Side-chain replacements in a minibinder against a Sphingobacteriales ATPase

The target is an ATPase from Sphingobacteriales bacterium UPWRP_1, possibly a single domain of it.

Target sequence: MNHSLTMQQTVLLNATPQKVWNALTNPAIIKQYLFGTETVTNWAAGAEIIFQGEYQGYQYRDKGVIQQIEPLQLLQYTYWSSFSGLEDLPENYSMVMYQLQPQPGNTTLLTLTQQGFTSPQTLEHSQNNWAMVLKTLKDIVEAG

Starting binder sequence: HRLSPEERRRLAREARAFAAKRALYLAMVALEGGPAENLPPEGARPQRRVLEQIAKDLRKWLREAGDEPDLDLIRNARDMAEFIEEKIAAED

All structures and binding effects described here come from computed predictions, and none has been measured.

If the binder's arginine 22 is changed to serine, it is predicted to bind the target worse. In the first helix, Arg22 lies against target Phe35 and Tyr55 and hydrogen bonds to the backbone at Phe35 and to Glu54. Serine keeps only the contact with Phe35, and binder Met28 loses target His125. The likely cost is a side chain too short to span the two aromatic rings. The starting design remains the parent.

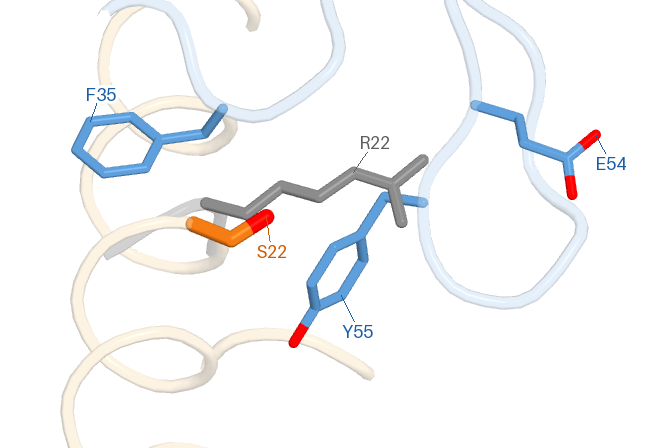
Arginine 22 to serine beside target Phe35, Glu54 and Tyr55, with the old side chain gray, the new one orange and target residues blue. Throughout, dashed lines are the polar contacts of just the one model drawn; the discussion ignores those that don't recur across predictions.

The predicted effect of valine 29 to phenylalanine on binding, judged against the parent, is neutral. This first-helix position trades target Phe83 for Tyr79 and Ser81. Binder Gly33 gains a backbone hydrogen bond with target Ser84, while binder Glu32 loses its bond to target Gln114. Gains and losses appear to cancel, and valine stays.

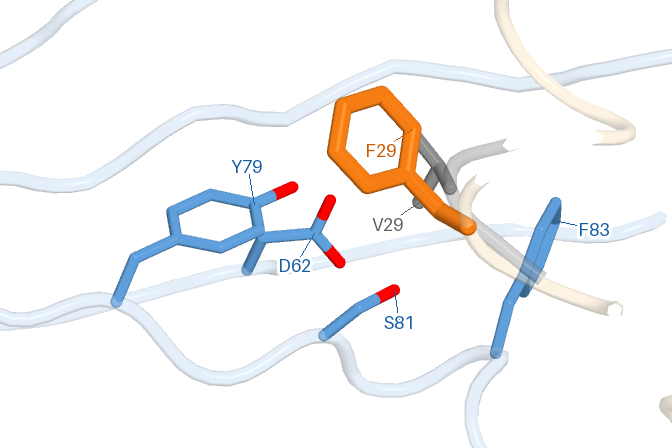
Valine 29 to phenylalanine, with target Asp62, Tyr79, Ser81 and Phe83.

Binding after methionine 80 to serine is predicted to be stronger. Methionine, in the third helix, rests against target His125, whereas serine hydrogen bonds to it. Binder Leu26, Met28 and Val29 gain contacts with target Phe83, Trp130 and Tyr79, respectively, although Met28 leaves His125 and binder Asn76 leaves target Asn128. A small hydroxyl group plausibly suits the polar histidine ring and lets the first helix settle differently. This variant becomes the parent.

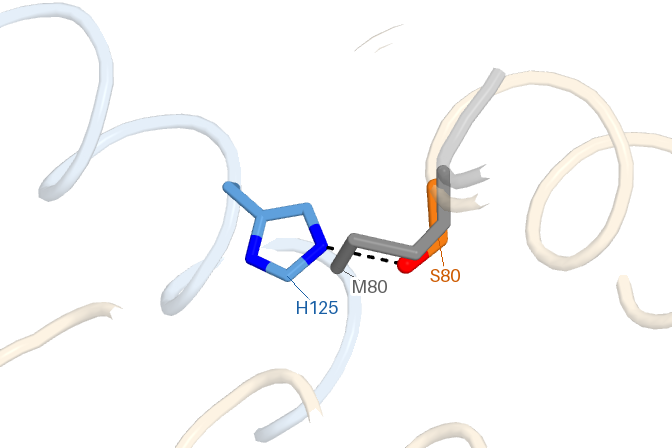
Methionine 80 to serine, with target His125.

If lysine 21 is changed to glutamine, the binder is expected to bind about equally well. Both side chains reach from the first helix to target Phe35 and Met132. This suggests that the hydrocarbon stem does the work and the positive charge is dispensable. The parent keeps lysine.

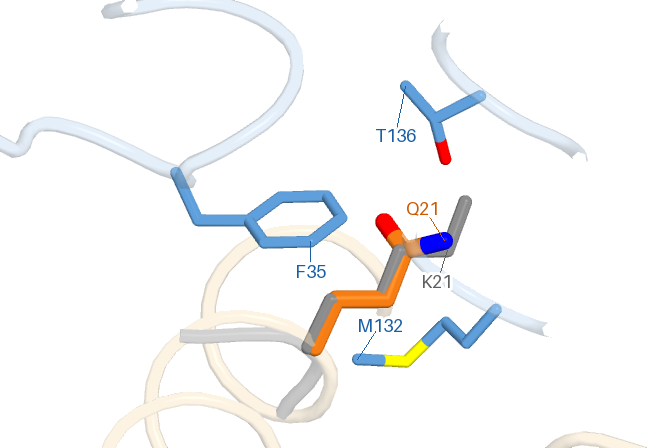
Lysine 21 to glutamine, with target Phe35, Met132 and Thr136.

The computed effect of valine 29 to phenylalanine, now in the Ser80 parent, is neutral. Valine already touches target Tyr79 and Ser81 here, and the ring finds the same partners. Binder Tyr25 gains target Val133, binder Glu32 shifts its hydrogen bonding from target Gln114 to Thr118, and binder Gln47 loses its bond to the target's Ser84 backbone. The extra bulk seems tolerated but unrewarded, and is not kept.

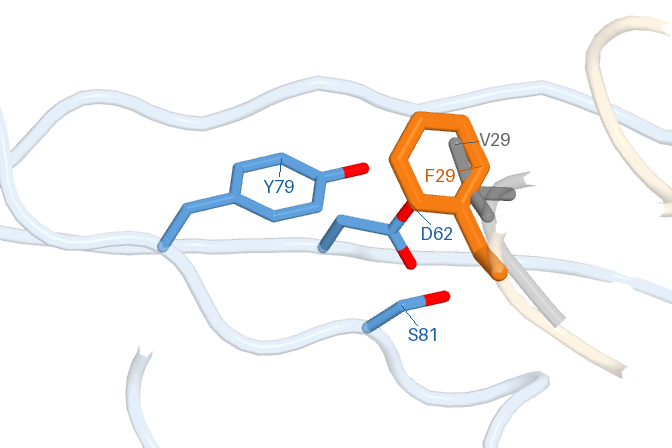
Valine 29 to phenylalanine in the Ser80 parent, with target Asp62, Tyr79 and Ser81.

Binding after lysine 21 to valine together with alanine 36 to histidine is predicted to be much weaker. Valine still meets target Phe35 and Met132. Ala36, in a loop, grazes target Thr118 and Ser119, while histidine finds no lasting partner. Elsewhere, binder Leu24 and Leu39 gain target Asn129 and Gly85, and binder Val29 and Phe83 lose target Tyr79 and Thr122. These shifts hardly explain so large a drop. Valine's branched side chain is a poor helix former, but neither replacement can be singled out, and both are discarded.

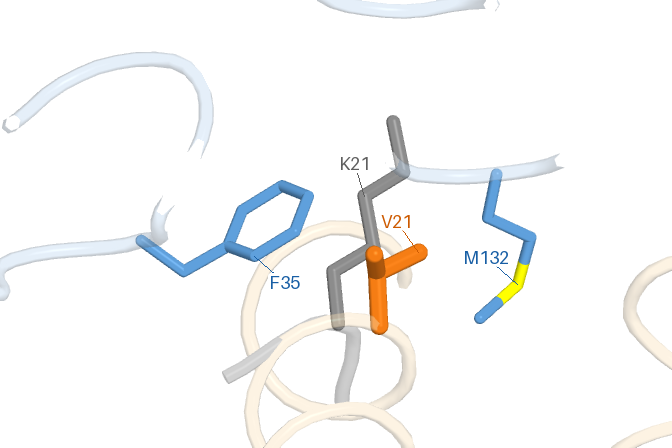
Lysine 21 to valine, with target Phe35 and Met132.

If glutamate 32 is changed to phenylalanine, the modelled binder holds the target about equally well. Glu32, at the end of the first helix, hydrogen bonds to target Gln114 and touches Phe117. The ring gives up that bond and spreads over target Ser94, Gln114, Gly116 and Phe117, while binder Val29 and Phe83 lose target Tyr79 and Thr122. Broader surface contact may offset the losses. The parent is unchanged.

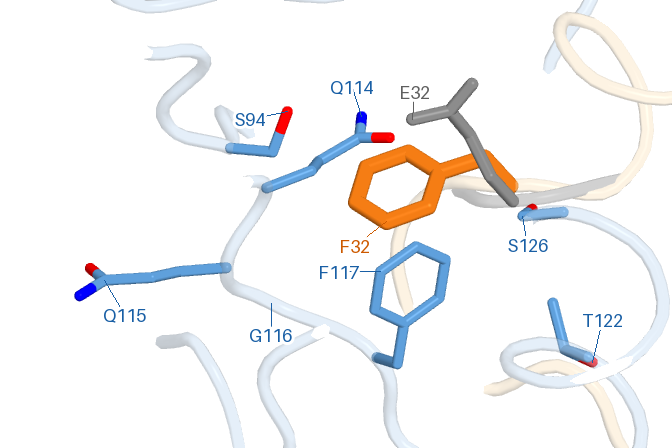
Glutamate 32 to phenylalanine, with target Ser94, Gln114, Gly116 and Phe117 among the residues drawn.

The effect of glutamate 32 to arginine on predicted binding is neutral. Arginine only brushes the target around Tyr79, Ser94 and Gln114. Binder Leu31 gains target His125, and binder Val29 loses target Tyr79. Since reversing the charge costs nothing evident, neither the acid nor its hydrogen bond appears essential. Glutamate stays.

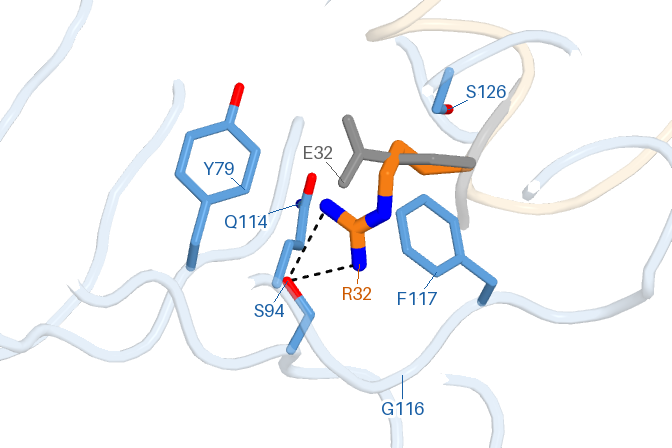
Glutamate 32 to arginine, with target Tyr79, Ser94, Gln114, Gly116, Phe117 and Ser126.

Binding after glutamate 32 to methionine with aspartate 57 to asparagine is computed to be about the same. Methionine lies against target Tyr79, Gln114 and Phe117 without the hydrogen bond. In the second helix, asparagine preserves aspartate's bond to target Tyr55 and adds one to Gln56, so a neutral amide can apparently serve here. Binder Gln53 also bonds to Gln56, while binder Ala23 loses Tyr55. Neither replacement is carried forward.

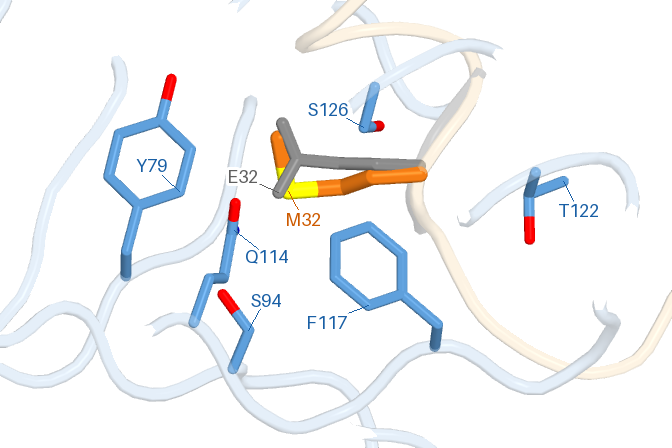
Glutamate 32 to methionine, with target Tyr79, Ser94, Gln114, Phe117, Thr122 and Ser126.

If proline 35 is changed to leucine and isoleucine 54 to methionine, the binder is predicted to bind about equally well. Loop position 35 skims the target with either side chain. Methionine, in the second helix, keeps target Tyr55 and extends to target Phe83. Binder Leu31, Glu32 and Gly33 also gain contacts, but binder Val29 loses target Tyr79 and binder Gln47 loses target Ser84. The exchange looks even, and the parent stands.

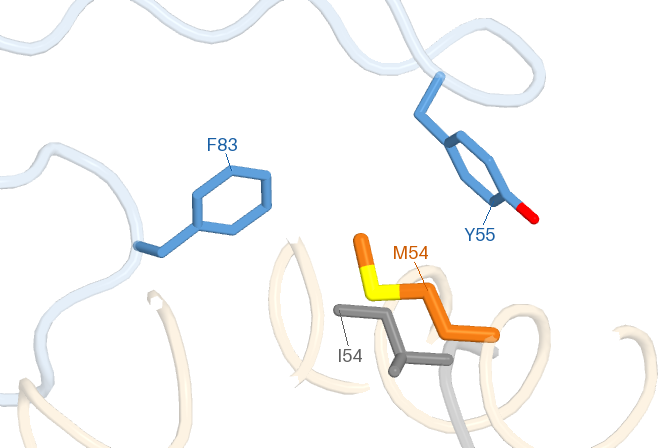
Isoleucine 54 to methionine, with target Tyr55 and Phe83.

The predicted effect of glutamine 47 to arginine combined with phenylalanine 83 to leucine is an improvement. Gln47, in the second helix, touches target Phe83, Ser84 and Gly85 and bonds to the Ser84 backbone, whereas arginine simply rests on Ser84. In the third helix, leucine retains target Gln121 and His125 but gives up Thr122. Binder Leu39 gains target Gly85. Both replaced positions lose contacts, so the contacts do not account for the gain, and the credit cannot be divided. The variant becomes the parent, with Arg47, Ser80 and Leu83.

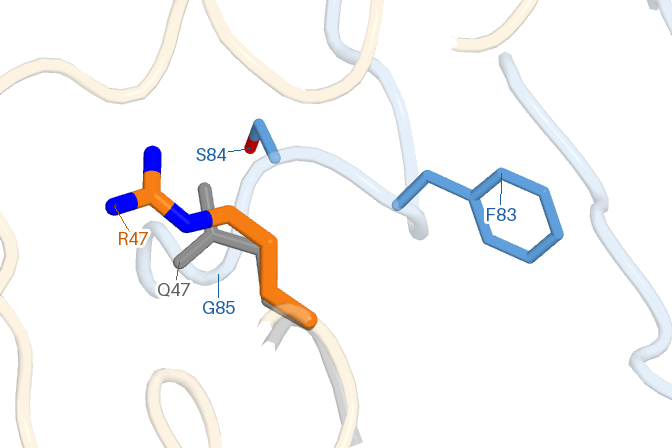
Glutamine 47 to arginine, with target Phe83, Ser84 and Gly85.

Binding after lysine 21 to threonine with alanine 27 to lysine is expected to be much weaker. Threonine holds target Phe35 but no longer reaches Met132. Ala27, also in the first helix, sits lightly against target His125, and lysine makes no stable contact. Binder Ser80 and Glu32 lose their bonds to target His125 and Gln114, and binder Val29 trades target Ser81 for Phe83. A short branched residue at 21, crowding at 27, or both could be responsible. Both are dropped.

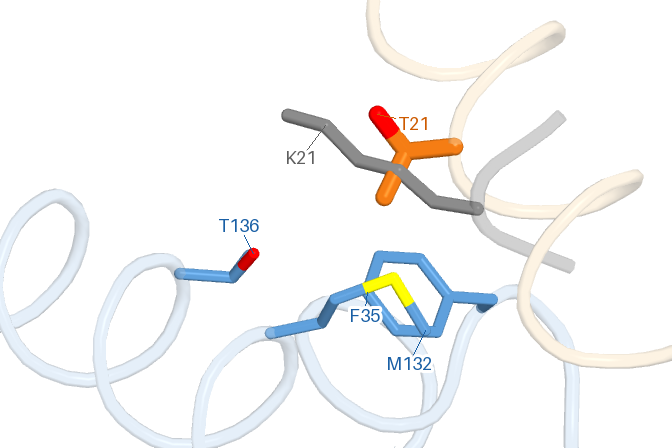
Lysine 21 to threonine, with target Phe35, Met132 and Thr136.

If arginine 22 is changed to leucine, the binder is predicted to bind about equally well. Leucine forfeits arginine's hydrogen bonds but still covers target Phe35 and Tyr55, and binder Glu32 gains a bond to target Ser126. Set beside the serine variant, made in an earlier parent, this suggests that reaching Tyr55 matters more than the polar bonds. The parent keeps arginine.

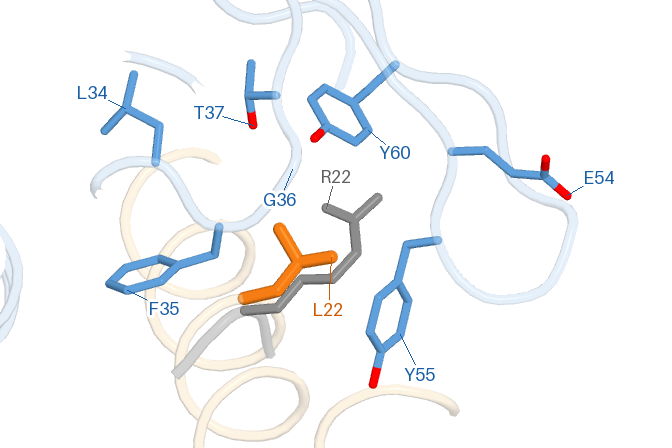
Arginine 22 to leucine, with target Phe35, Glu54, Tyr55 and their neighbors.

The modelled effect of arginine 22 to histidine on binding is neutral. Histidine contacts target Phe35 and Tyr55, keeps the bond to the Phe35 backbone, and bonds to Tyr60 in place of Glu54. Binder Glu32 again bonds to target Ser126. This too fits a site that mainly needs both rings covered. Arginine stays.

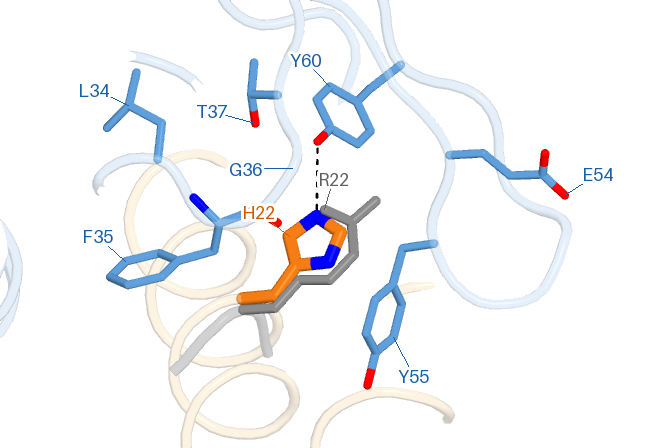
Arginine 22 to histidine, with target Phe35, Glu54, Tyr55, Tyr60 and their neighbors.

Binding after leucine 39 to proline with leucine 83 to tyrosine is predicted to be weaker. Leu39, in a binder loop, lies against target Gly85 and Leu86. Proline loses both, and neighboring Pro40 loses target Glu87. Tyrosine keeps target His125 but not Gln121. Binder Val29 leaves target Ser81, while binder Arg47 gains a bond to the target's Ser84 backbone. Release of the loop, a poorer fit at 83, or both may explain the decline. The parent keeps both leucines.

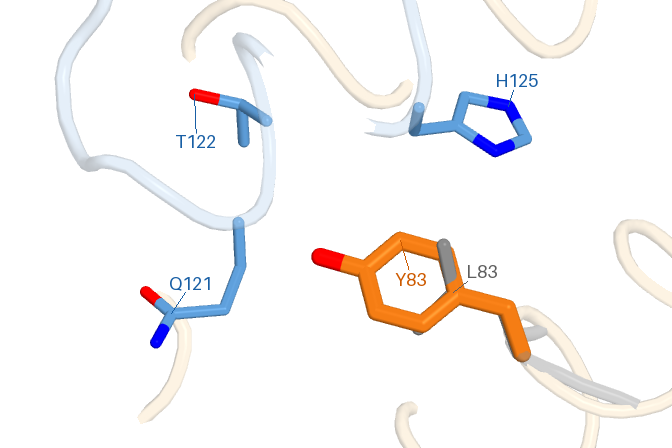
Leucine 83 to tyrosine, with target Gln121, Thr122 and His125.

If valine 29 is changed to glutamine, the binder is expected to bind worse. Glutamine hydrogen bonds to target Tyr79 but loses Ser81. Binder Glu32 moves from target Gln114 to Thr118, and binder Asp57 loses its bond to target Gln56. Because phenylalanine is tolerated here, polarity is a likelier problem than size: one hydrogen bond may not repay the cost of taking an amide out of water. Valine stays.

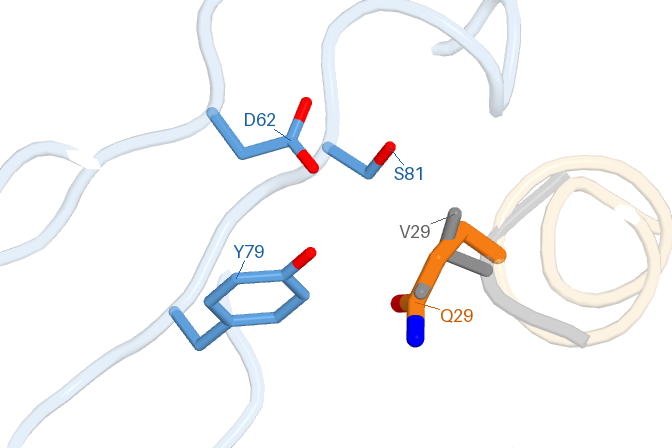
Valine 29 to glutamine, with target Asp62, Tyr79 and Ser81.

The best design carries methionine 80 to serine, glutamine 47 to arginine and phenylalanine 83 to leucine. It is predicted to bind much better than the starting design, with a confidently modelled interface.

Final binder sequence: HRLSPEERRRLAREARAFAAKRALYLAMVALEGGPAENLPPEGARPRRRVLEQIAKDLRKWLREAGDEPDLDLIRNARDSAELIEEKIAAED

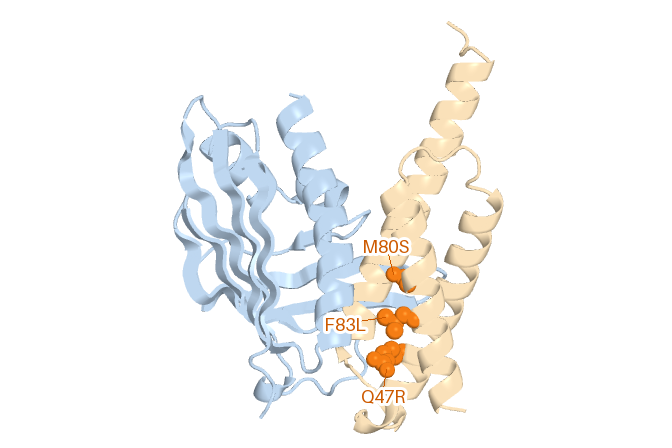
The final complex, with the target pale blue, the binder pale orange and side chains that differ from the start as orange spheres.

The predictions favor a binder whose first helix covers the target's aromatic and other nonpolar side chains. Binder Phe18, Lys21, Arg22 and Tyr25 surround target Phe35, Leu26 meets Tyr55, Tyr60 and Phe83, and Met28 reaches Trp130. Position 21 does well with a long stem, as in lysine or glutamine, and position 22 with enough bulk to touch both Phe35 and Tyr55. Position 29 prefers a nonpolar side chain beside Tyr79, while position 32 accepts varied chemistry.

In the second helix, binder Val50 and Ile54 cover target Tyr58, Phe83 and Tyr55, and aspartate or asparagine at 57 bonds to Tyr55 and Gln56. In the third, the predictions favor a small hydrogen-bonding residue at 80 facing target His125. They also favor Leu83 paired with Arg47, and keeping Leu39 against the target's Gly85 and Leu86.

They disfavor serine at 22 and glutamine at 29. They also warn against valine at 21 with histidine at 36, threonine at 21 with lysine at 27, and proline at 39 with tyrosine at 83, although each of these is judged only as a pair.